Designing a minibinder for a Thiospirochaeta perfilievii protein

The target is a dinitrogenase iron-molybdenum cofactor biosynthesis domain-containing protein from Thiospirochaeta perfilievii, or possibly one domain of it. Its binding site comprises a strand, neighboring helices and loops, and the C-terminal tail.

Target sequence: MRSKDLESFKICIGTNDNRSIANTHLGDTSFFNIYELYNNQEFKFVKQIVNSSKDMDHSKEDKMRSIIRLIGDVEVLVSKQKSPNFIKISQKTKYLPIIVKADTLDSVIEIIGRSFTEIYKSIGTMDIILDF

Starting binder, 94 residues: SEELILLRDPKKIMENPELLAHLVILMIEDELERQGKEEDVKFMEKVAEAVEREENVEKIERILKVAKRILKALRGGKPLSEEDRRELERIISE

Structure prediction before any mutation:
């Protein structure tokens, strides 16, 4: 069995201190940490991205486009917050948005790793259509 | 008790008043933007900010009820009514 047959996906976690998942909106968050998670519950740090648009006097839409451009080809975005902008991402982009109840980067990674199969199946799903 | 929420799972959204309120408000804003009602969009953004800050689920559910009514009215060709706007303002200010 080739090692590249091991399933994986990349996640983006916002952080202001490189220890805690940020409690700020993505547009106001200092860093985006990229990790790759594997189907065997291992993970690796890929890179940290500095949010260059954080202090810019830009519209919310311009900031979101800049963040998407910076983050690039990750599959999953992670947040603590049920914010309007995070919900908009779930409706307007290919990124799979996940809300977590956890405080530290390590605990977030562990929670996501435990749900690997459910998340992996959901990557690439289309927009949600809710009928009211 | 849910430590993780996938936002593309319809069941998770329908079970979560905060998420559902934000989604309904986003749909209202999209409709208002199509109609060129920028003042009403700004008002609804204020409502979304209030939901984001709110910890009282019952208050969020009251906002959601009014928001669903607004969305139905907008899709039926009616404007955002002054009565509904005032009701949202009242709930937010409590």

At the start, the binder's short strand, L4 to L6, pairs with the target strand running from L96 to V100. A binder loop follows, and the binder's second helix lies across the target's K82 to K92 stretch and its terminal F132.

All structures and binding effects described here are computed predictions, with no laboratory measurement behind them. Each mutant is made from, and compared with, the best binder so far, called the reference. Mutations always refer to the binder.

1. What does I5W do in the binder's strand? The mutant is predicted to bind more weakly. Binder I5 forms a backbone hydrogen bond with target I99, and with tryptophan there the complex cannot be modelled confidently. Isoleucine's branched side chain favors strands, so the bulkier ring may support this pairing less well.

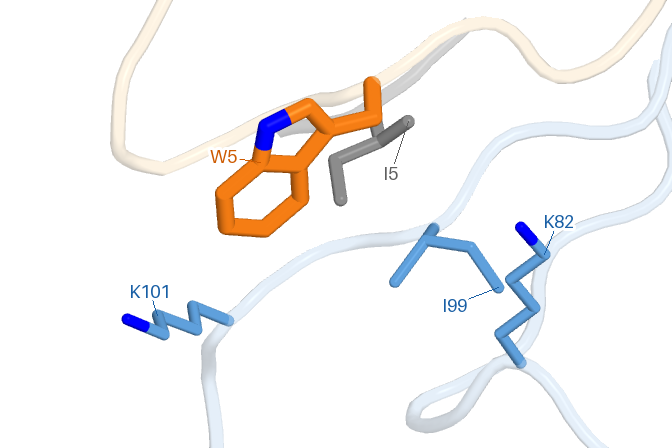
Close-up of I5W, with the old side chain in gray, the new one in orange, and target K82, I99 and K101 in blue. Throughout, dashed lines are the polar contacts of just the one model drawn; the text goes by what most predictions agree on, which may be fewer bonds.

2. How does E2D, near the binder's N-terminus, fare? It is predicted to bind more tightly and becomes the reference. Either acidic side chain only grazes target K101. Elsewhere, binder L7 gains a backbone hydrogen bond to target S90, while binder I13 loses contact with target I128. The local contacts do not explain the gain.

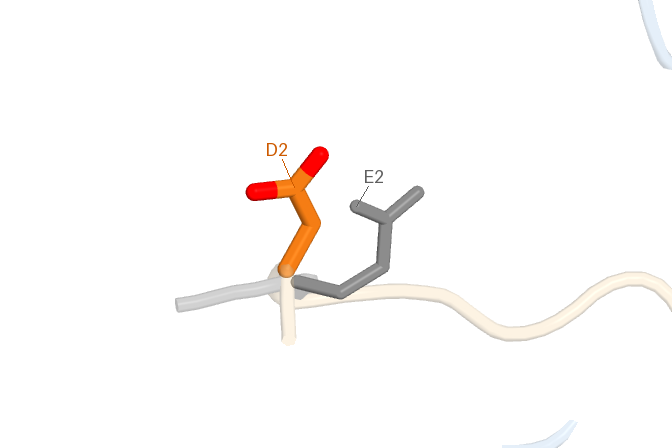
Close-up of E2D, with no target residue near enough to draw.

3. What follows from R8I/K68A? Binding is predicted to be far weaker, with no reliable placement of the binder. In the binder's loop, R8 hydrogen-bonds to the target backbone at T93, K94, Y95 and T125, whereas K68, in its fourth helix, only brushes target F132. Isoleucine's side chain cannot form such bonds, a plausible cause, though neither mutation is isolated.

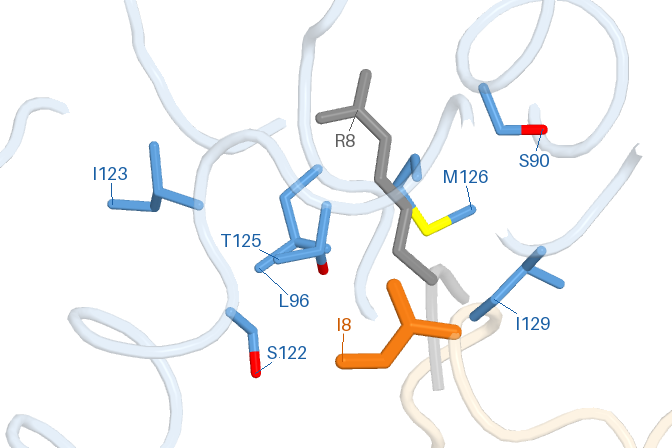
Close-up of R8I among target residues including S90, L96, S122 and T125.

4. What about S1N/R8Q? This mutant is predicted to bind more weakly, and its position on the target is uncertain. Binder S1 has no steady contact to lose. Glutamine can donate hydrogen bonds, but it is shorter than arginine and uncharged, so it may serve the target's backbone oxygens poorly. An effect of S1N remains possible.

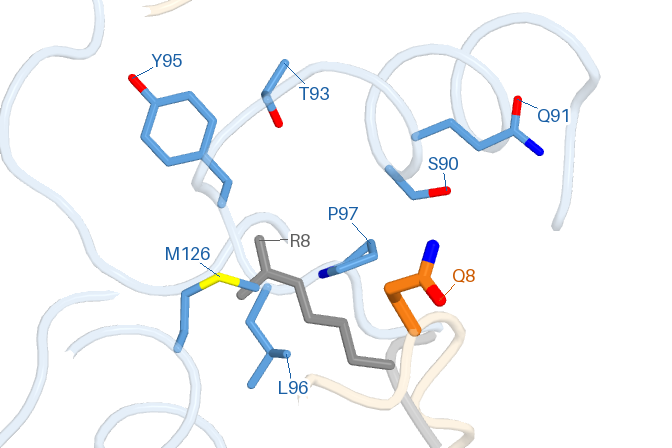
Close-up of R8Q with target residues including T93, Y95 and L96.

5. Does L4F in the binder's strand change anything? Predicted binding is about the same, so the reference keeps leucine. L4 rests against target I98, I111 and I112. Phenylalanine gives up I112 and reaches target V100, S115, E118 and I119, suggesting room for a larger hydrophobic group but no benefit from it.

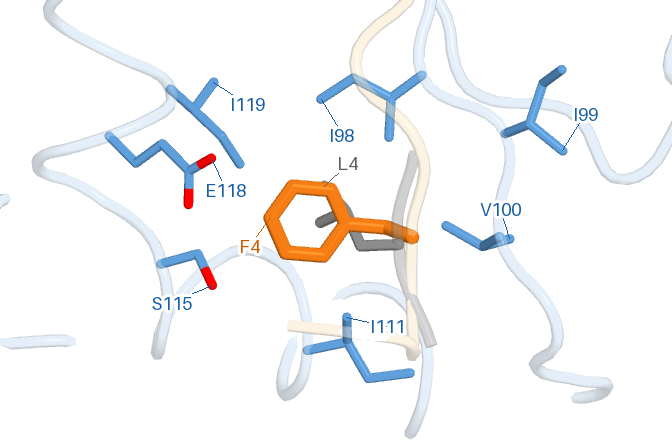
Close-up of L4F with target residues including I98, V100, I111 and I119.

6. How does S1Y/L71K compare? It is predicted to bind far more weakly. Binder S1 has no lasting target contact, and L71, in the fourth helix, only skims target F132. The mutant yields no dependable complex, so contacts explain little. Lysine might disturb the binder's own hydrophobic packing, but the two effects cannot be separated.

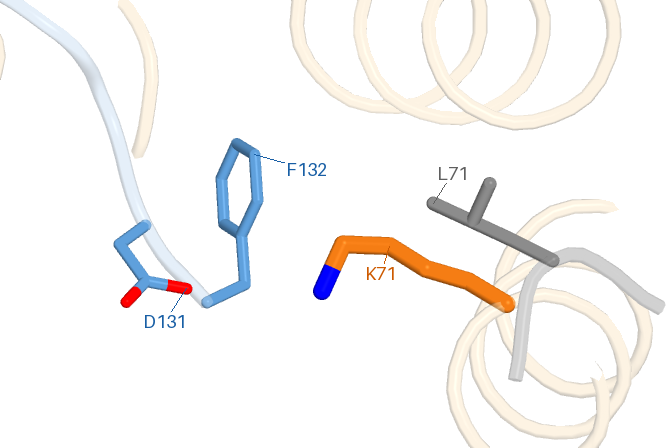
Close-up of L71K beside target D131 and F132.

7. What happens with L7P/E18D? Much weaker binding is predicted, and the interface is left unresolved. Binder L7 nestles among target F86, I87, P97 and I99 and makes backbone hydrogen bonds with S90 and P97; binder E18, in the second helix, touches target K82. Proline lacks a backbone NH and could spoil that bonding, though E18D may contribute.

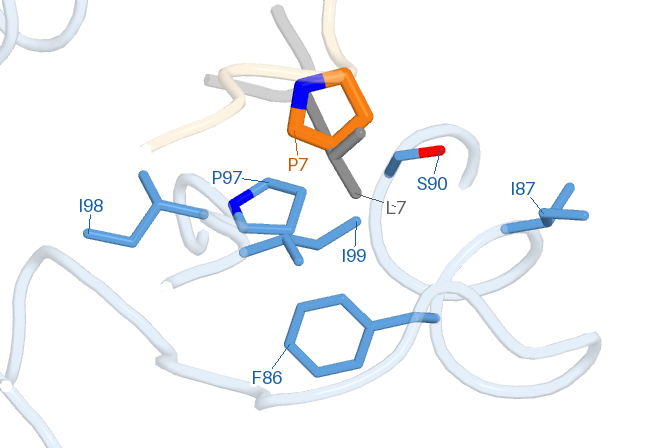
Close-up of L7P with target F86, I87, S90, P97, I98 and I99.

8. What is the effect of V24A in the second helix? The mutant is predicted to bind more weakly. Binder V24 lies against target F132, while the alanine version has no trustworthy bound arrangement. A lone methyl group probably covers the aromatic ring less well.

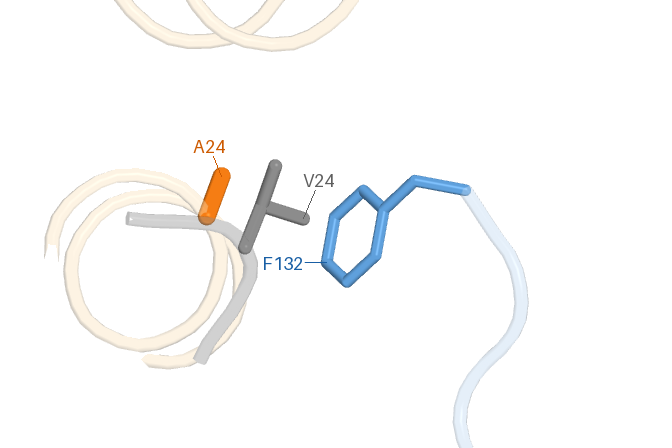
Close-up of V24A beside target F132.

9. How does L26E, in the same helix, turn out? Predicted binding weakens. Binder L26 contacts target I87, K88 and Q91, and the mutant cannot be placed with confidence. Although the nearby lysine could attract an acid, glutamate in this setting apparently fails to repay the loss of leucine's packing.

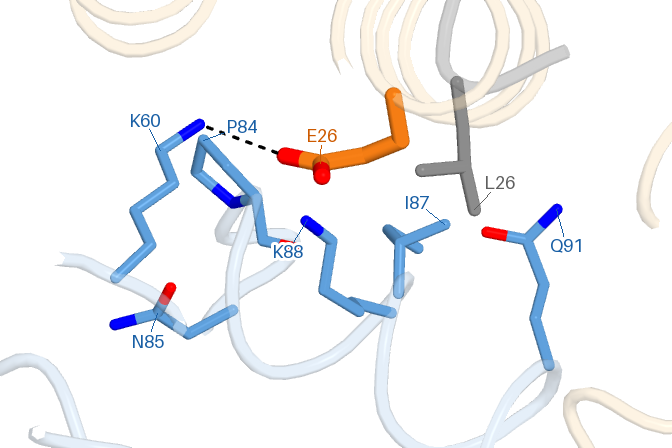
Close-up of L26E with target residues including I87, K88 and Q91.

10. What does L7E do in the binder's loop? This mutant is predicted to bind more weakly, with its contacts uncertain. Leucine occupies the hydrophobic patch of target F86, I87, P97 and I99. Burying a charge there is likely to be costly, because it must shed its surrounding water.

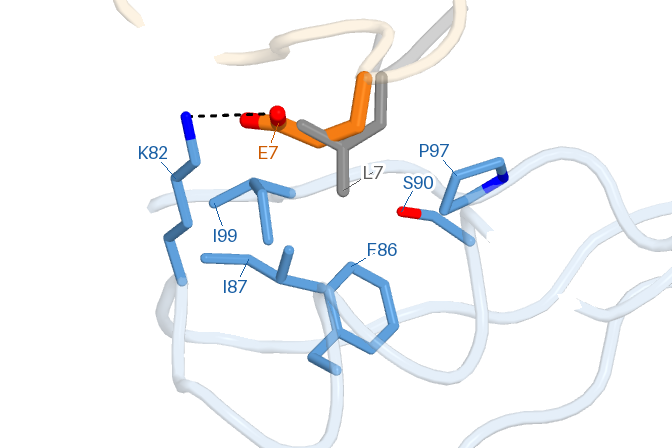
Close-up of L7E with target K82, F86, I87, S90, P97 and I99.

11. And L7G at the same position? It is predicted to bind far more weakly, and no convincing complex emerges. Glycine offers no side chain to the patch that leucine covers. Its flexibility may also loosen the backbone hydrogen bonds with target S90 and P97.

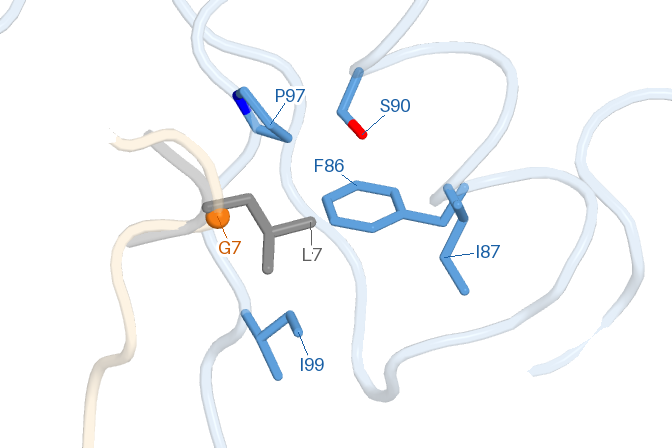
Close-up of L7G with target F86, I87, S90, P97 and I99.

12. Where does L7D leave the binder? Predicted binding is far weaker, again without a settled interface. Aspartate brings a charge to leucine's hydrophobic patch and has even less hydrocarbon than glutamate. Together, the mutants at this position suggest a need for nonpolar bulk.

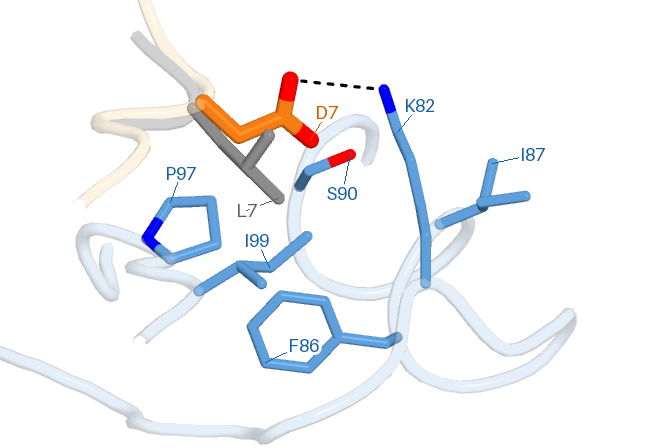
Close-up of L7D with target K82, F86, I87, S90, P97 and I99.

13. What comes of H22Y in the second helix? The mutant is predicted to bind far more tightly and becomes the reference, retaining E2D. Histidine contacts target P84 and I87; tyrosine keeps both and adds K82 and S83. Binder L26 also gains contact with target K92, and binder A48 with target P84. The larger ring probably covers this loop-to-helix junction more fully and helps seat the binder.

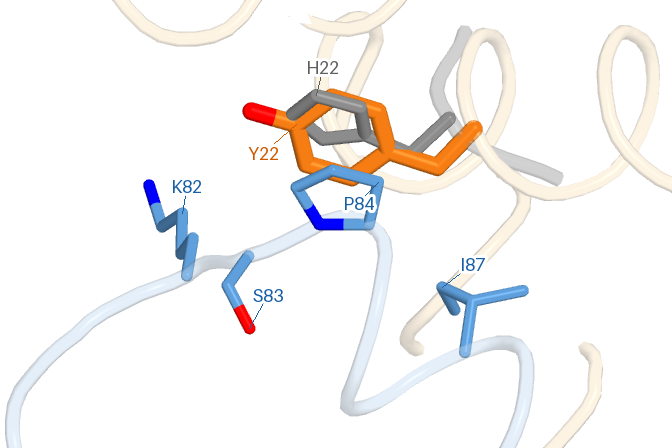
Close-up of H22Y with target K82, S83, P84 and I87.

14. How does the binder respond to D9H in its loop? It is predicted to bind far more weakly. Binder D9 sits near target E118, so removing its negative charge might seem helpful, yet the histidine mutant cannot be reliably positioned. The target contacts do not account for this result.

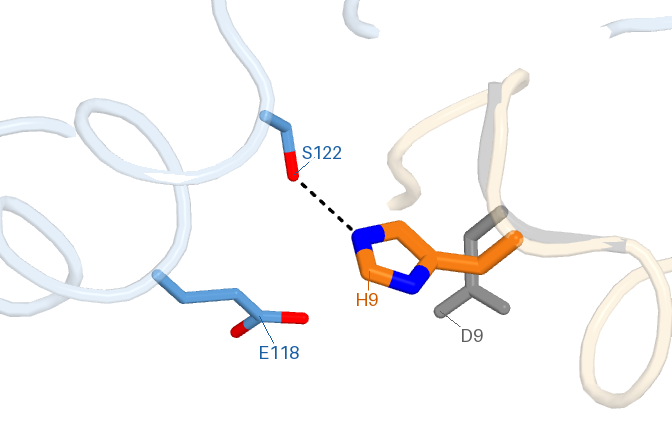
Close-up of D9H beside target E118 and S122.

15. What does L4F/R8E bring? Far weaker binding is predicted, with no credible bound structure. In the reference, binder L4 touches target I98, V100, I111 and I112, and binder R8 bonds to the target backbone at K94, Y95 and S122. Since L4F alone is neutral in an earlier reference, R8E is the likelier cause: a carboxylate would repel the backbone oxygens that suit arginine.

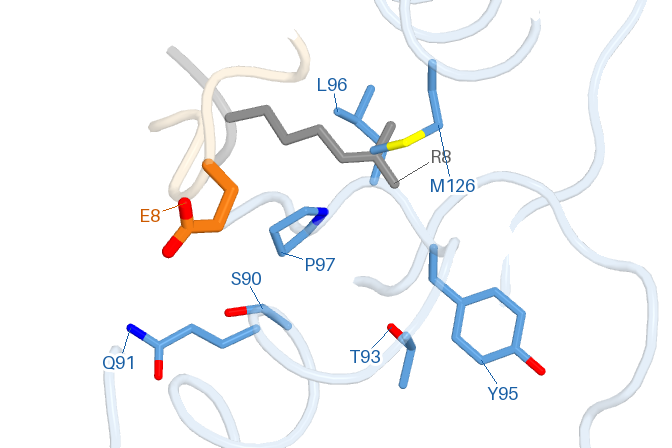
Close-up of R8E with target residues including T93, Y95 and L96.

16. How does L23Y/L26D in the second helix perform? It is predicted to bind more tightly, and both mutations join the reference. Binder Y23 keeps leucine's contacts with target I87 and Q91. Binder D26 trades packing against target I87, K88, Q91 and K92 for salt bridges with K88 and K92, and binder K68 gains contact with target F132. Charge pairing may help, but neither mutation is tested alone. The contrast with L26E could reflect side-chain length or the new neighboring tyrosines.

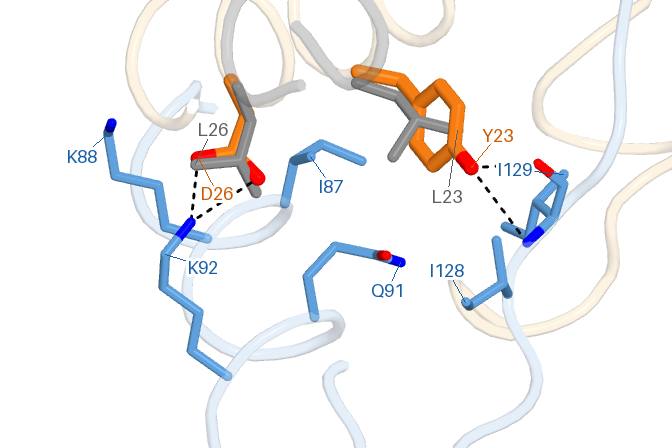
Close-up of L23Y/L26D with target residues including I87, K88, Q91 and K92.

17. What is the result of Q35R/R53K? The mutant is predicted to bind about as tightly, and the reference stands. These positions, in the binder's second and third helices, make no consistent target contact before or after, which fits the outcome.

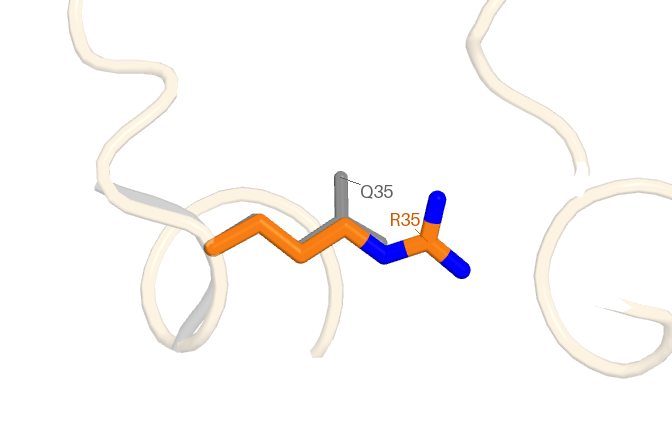
Close-up of Q35R, with no target residue close enough to show.

18. How does M27K/R75K affect binding? The prediction is essentially unchanged, and neither mutation is kept. In the second helix, binder M27 leans on target F132, whereas lysine just grazes target Q91. Binder position 75, in the fourth helix, has no steady contact either way. The methionine contact appears dispensable.

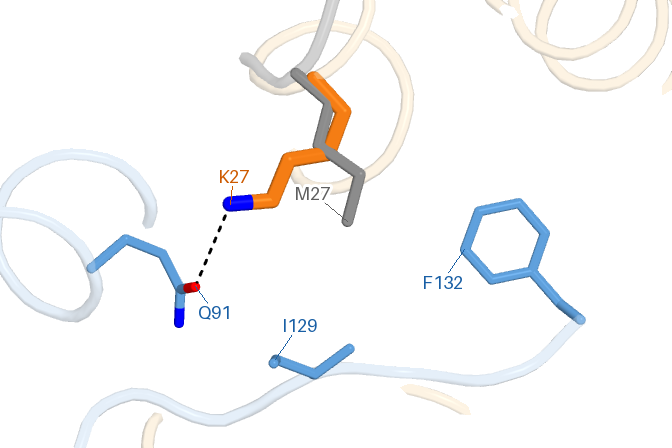
Close-up of M27K with target Q91, I129 and F132.

19. What happens with R8M/V24W? The mutant is predicted to bind far more weakly, and its placement is doubtful. Binder R8 bonds to the target backbone at T93, K94, Y95, S122 and T125, and binder V24 meets target F132. Methionine cannot replace those bonds, and tryptophan may crowd F132; either or both could be responsible.

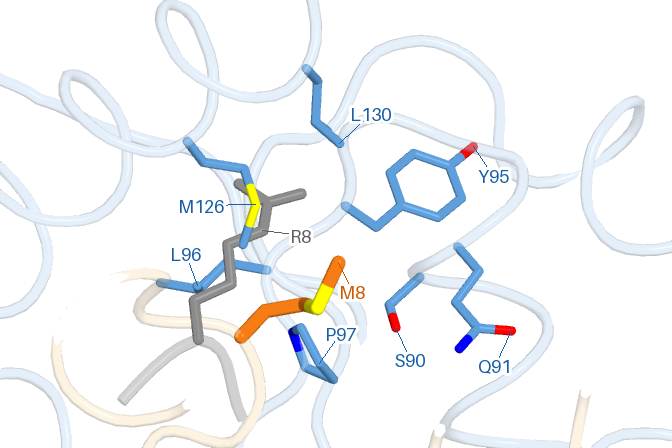
Close-up of R8M with target residues including Y95, L96 and M126.

The best design overall carries E2D/H22Y/L23Y/L26D. It has a confidently modelled interface and is predicted to bind far more tightly than the starting binder.

Final sequence: SDELILLRDPKKIMENPELLAYYVIDMIEDELERQGKEEDVKFMEKVAEAVEREENVEKIERILKVAKRILKALRGGKPLSEEDRRELERIISE

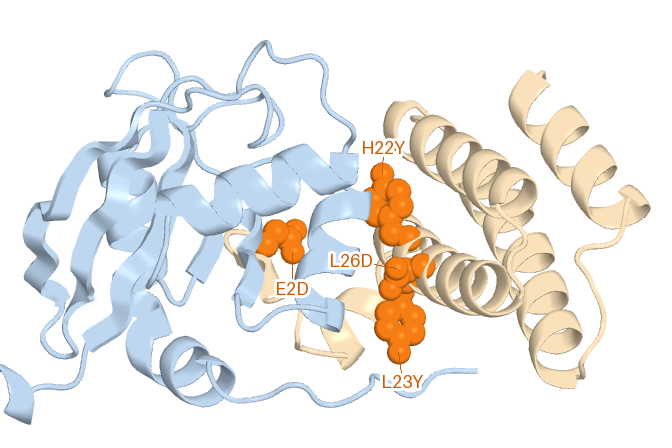
The whole final complex, with the target in pale blue, the binder in pale orange, and side chains that differ from the start as orange spheres.

Against this target, the predictions favor a binder strand paired with the target's own, with leucine or phenylalanine at position 4 and isoleucine over tryptophan at 5. In the following loop, they favor hydrophobic L7 against target F86, I87, P97 and I99, and R8 donating hydrogen bonds to the target backbone, although R8 is only ever changed alongside another residue. Binder D2 and D9 are preferred for reasons the contacts leave open.

Along the binder's second helix, the predictions favor aromatic Y22 over target K82 to I87, the clearest single gain, and V24 against target F132. They also favor Y23 and D26 together, with the aspartate facing target K88 and K92. The changes to avoid, by these predictions, are an acid or glycine at binder position 7, loss of arginine at 8, histidine at 9 and alanine at 24. Charge alone is a poor guide: L26E places an acid near a target lysine and D9H removes one near a target glutamate, yet both are predicted to weaken binding.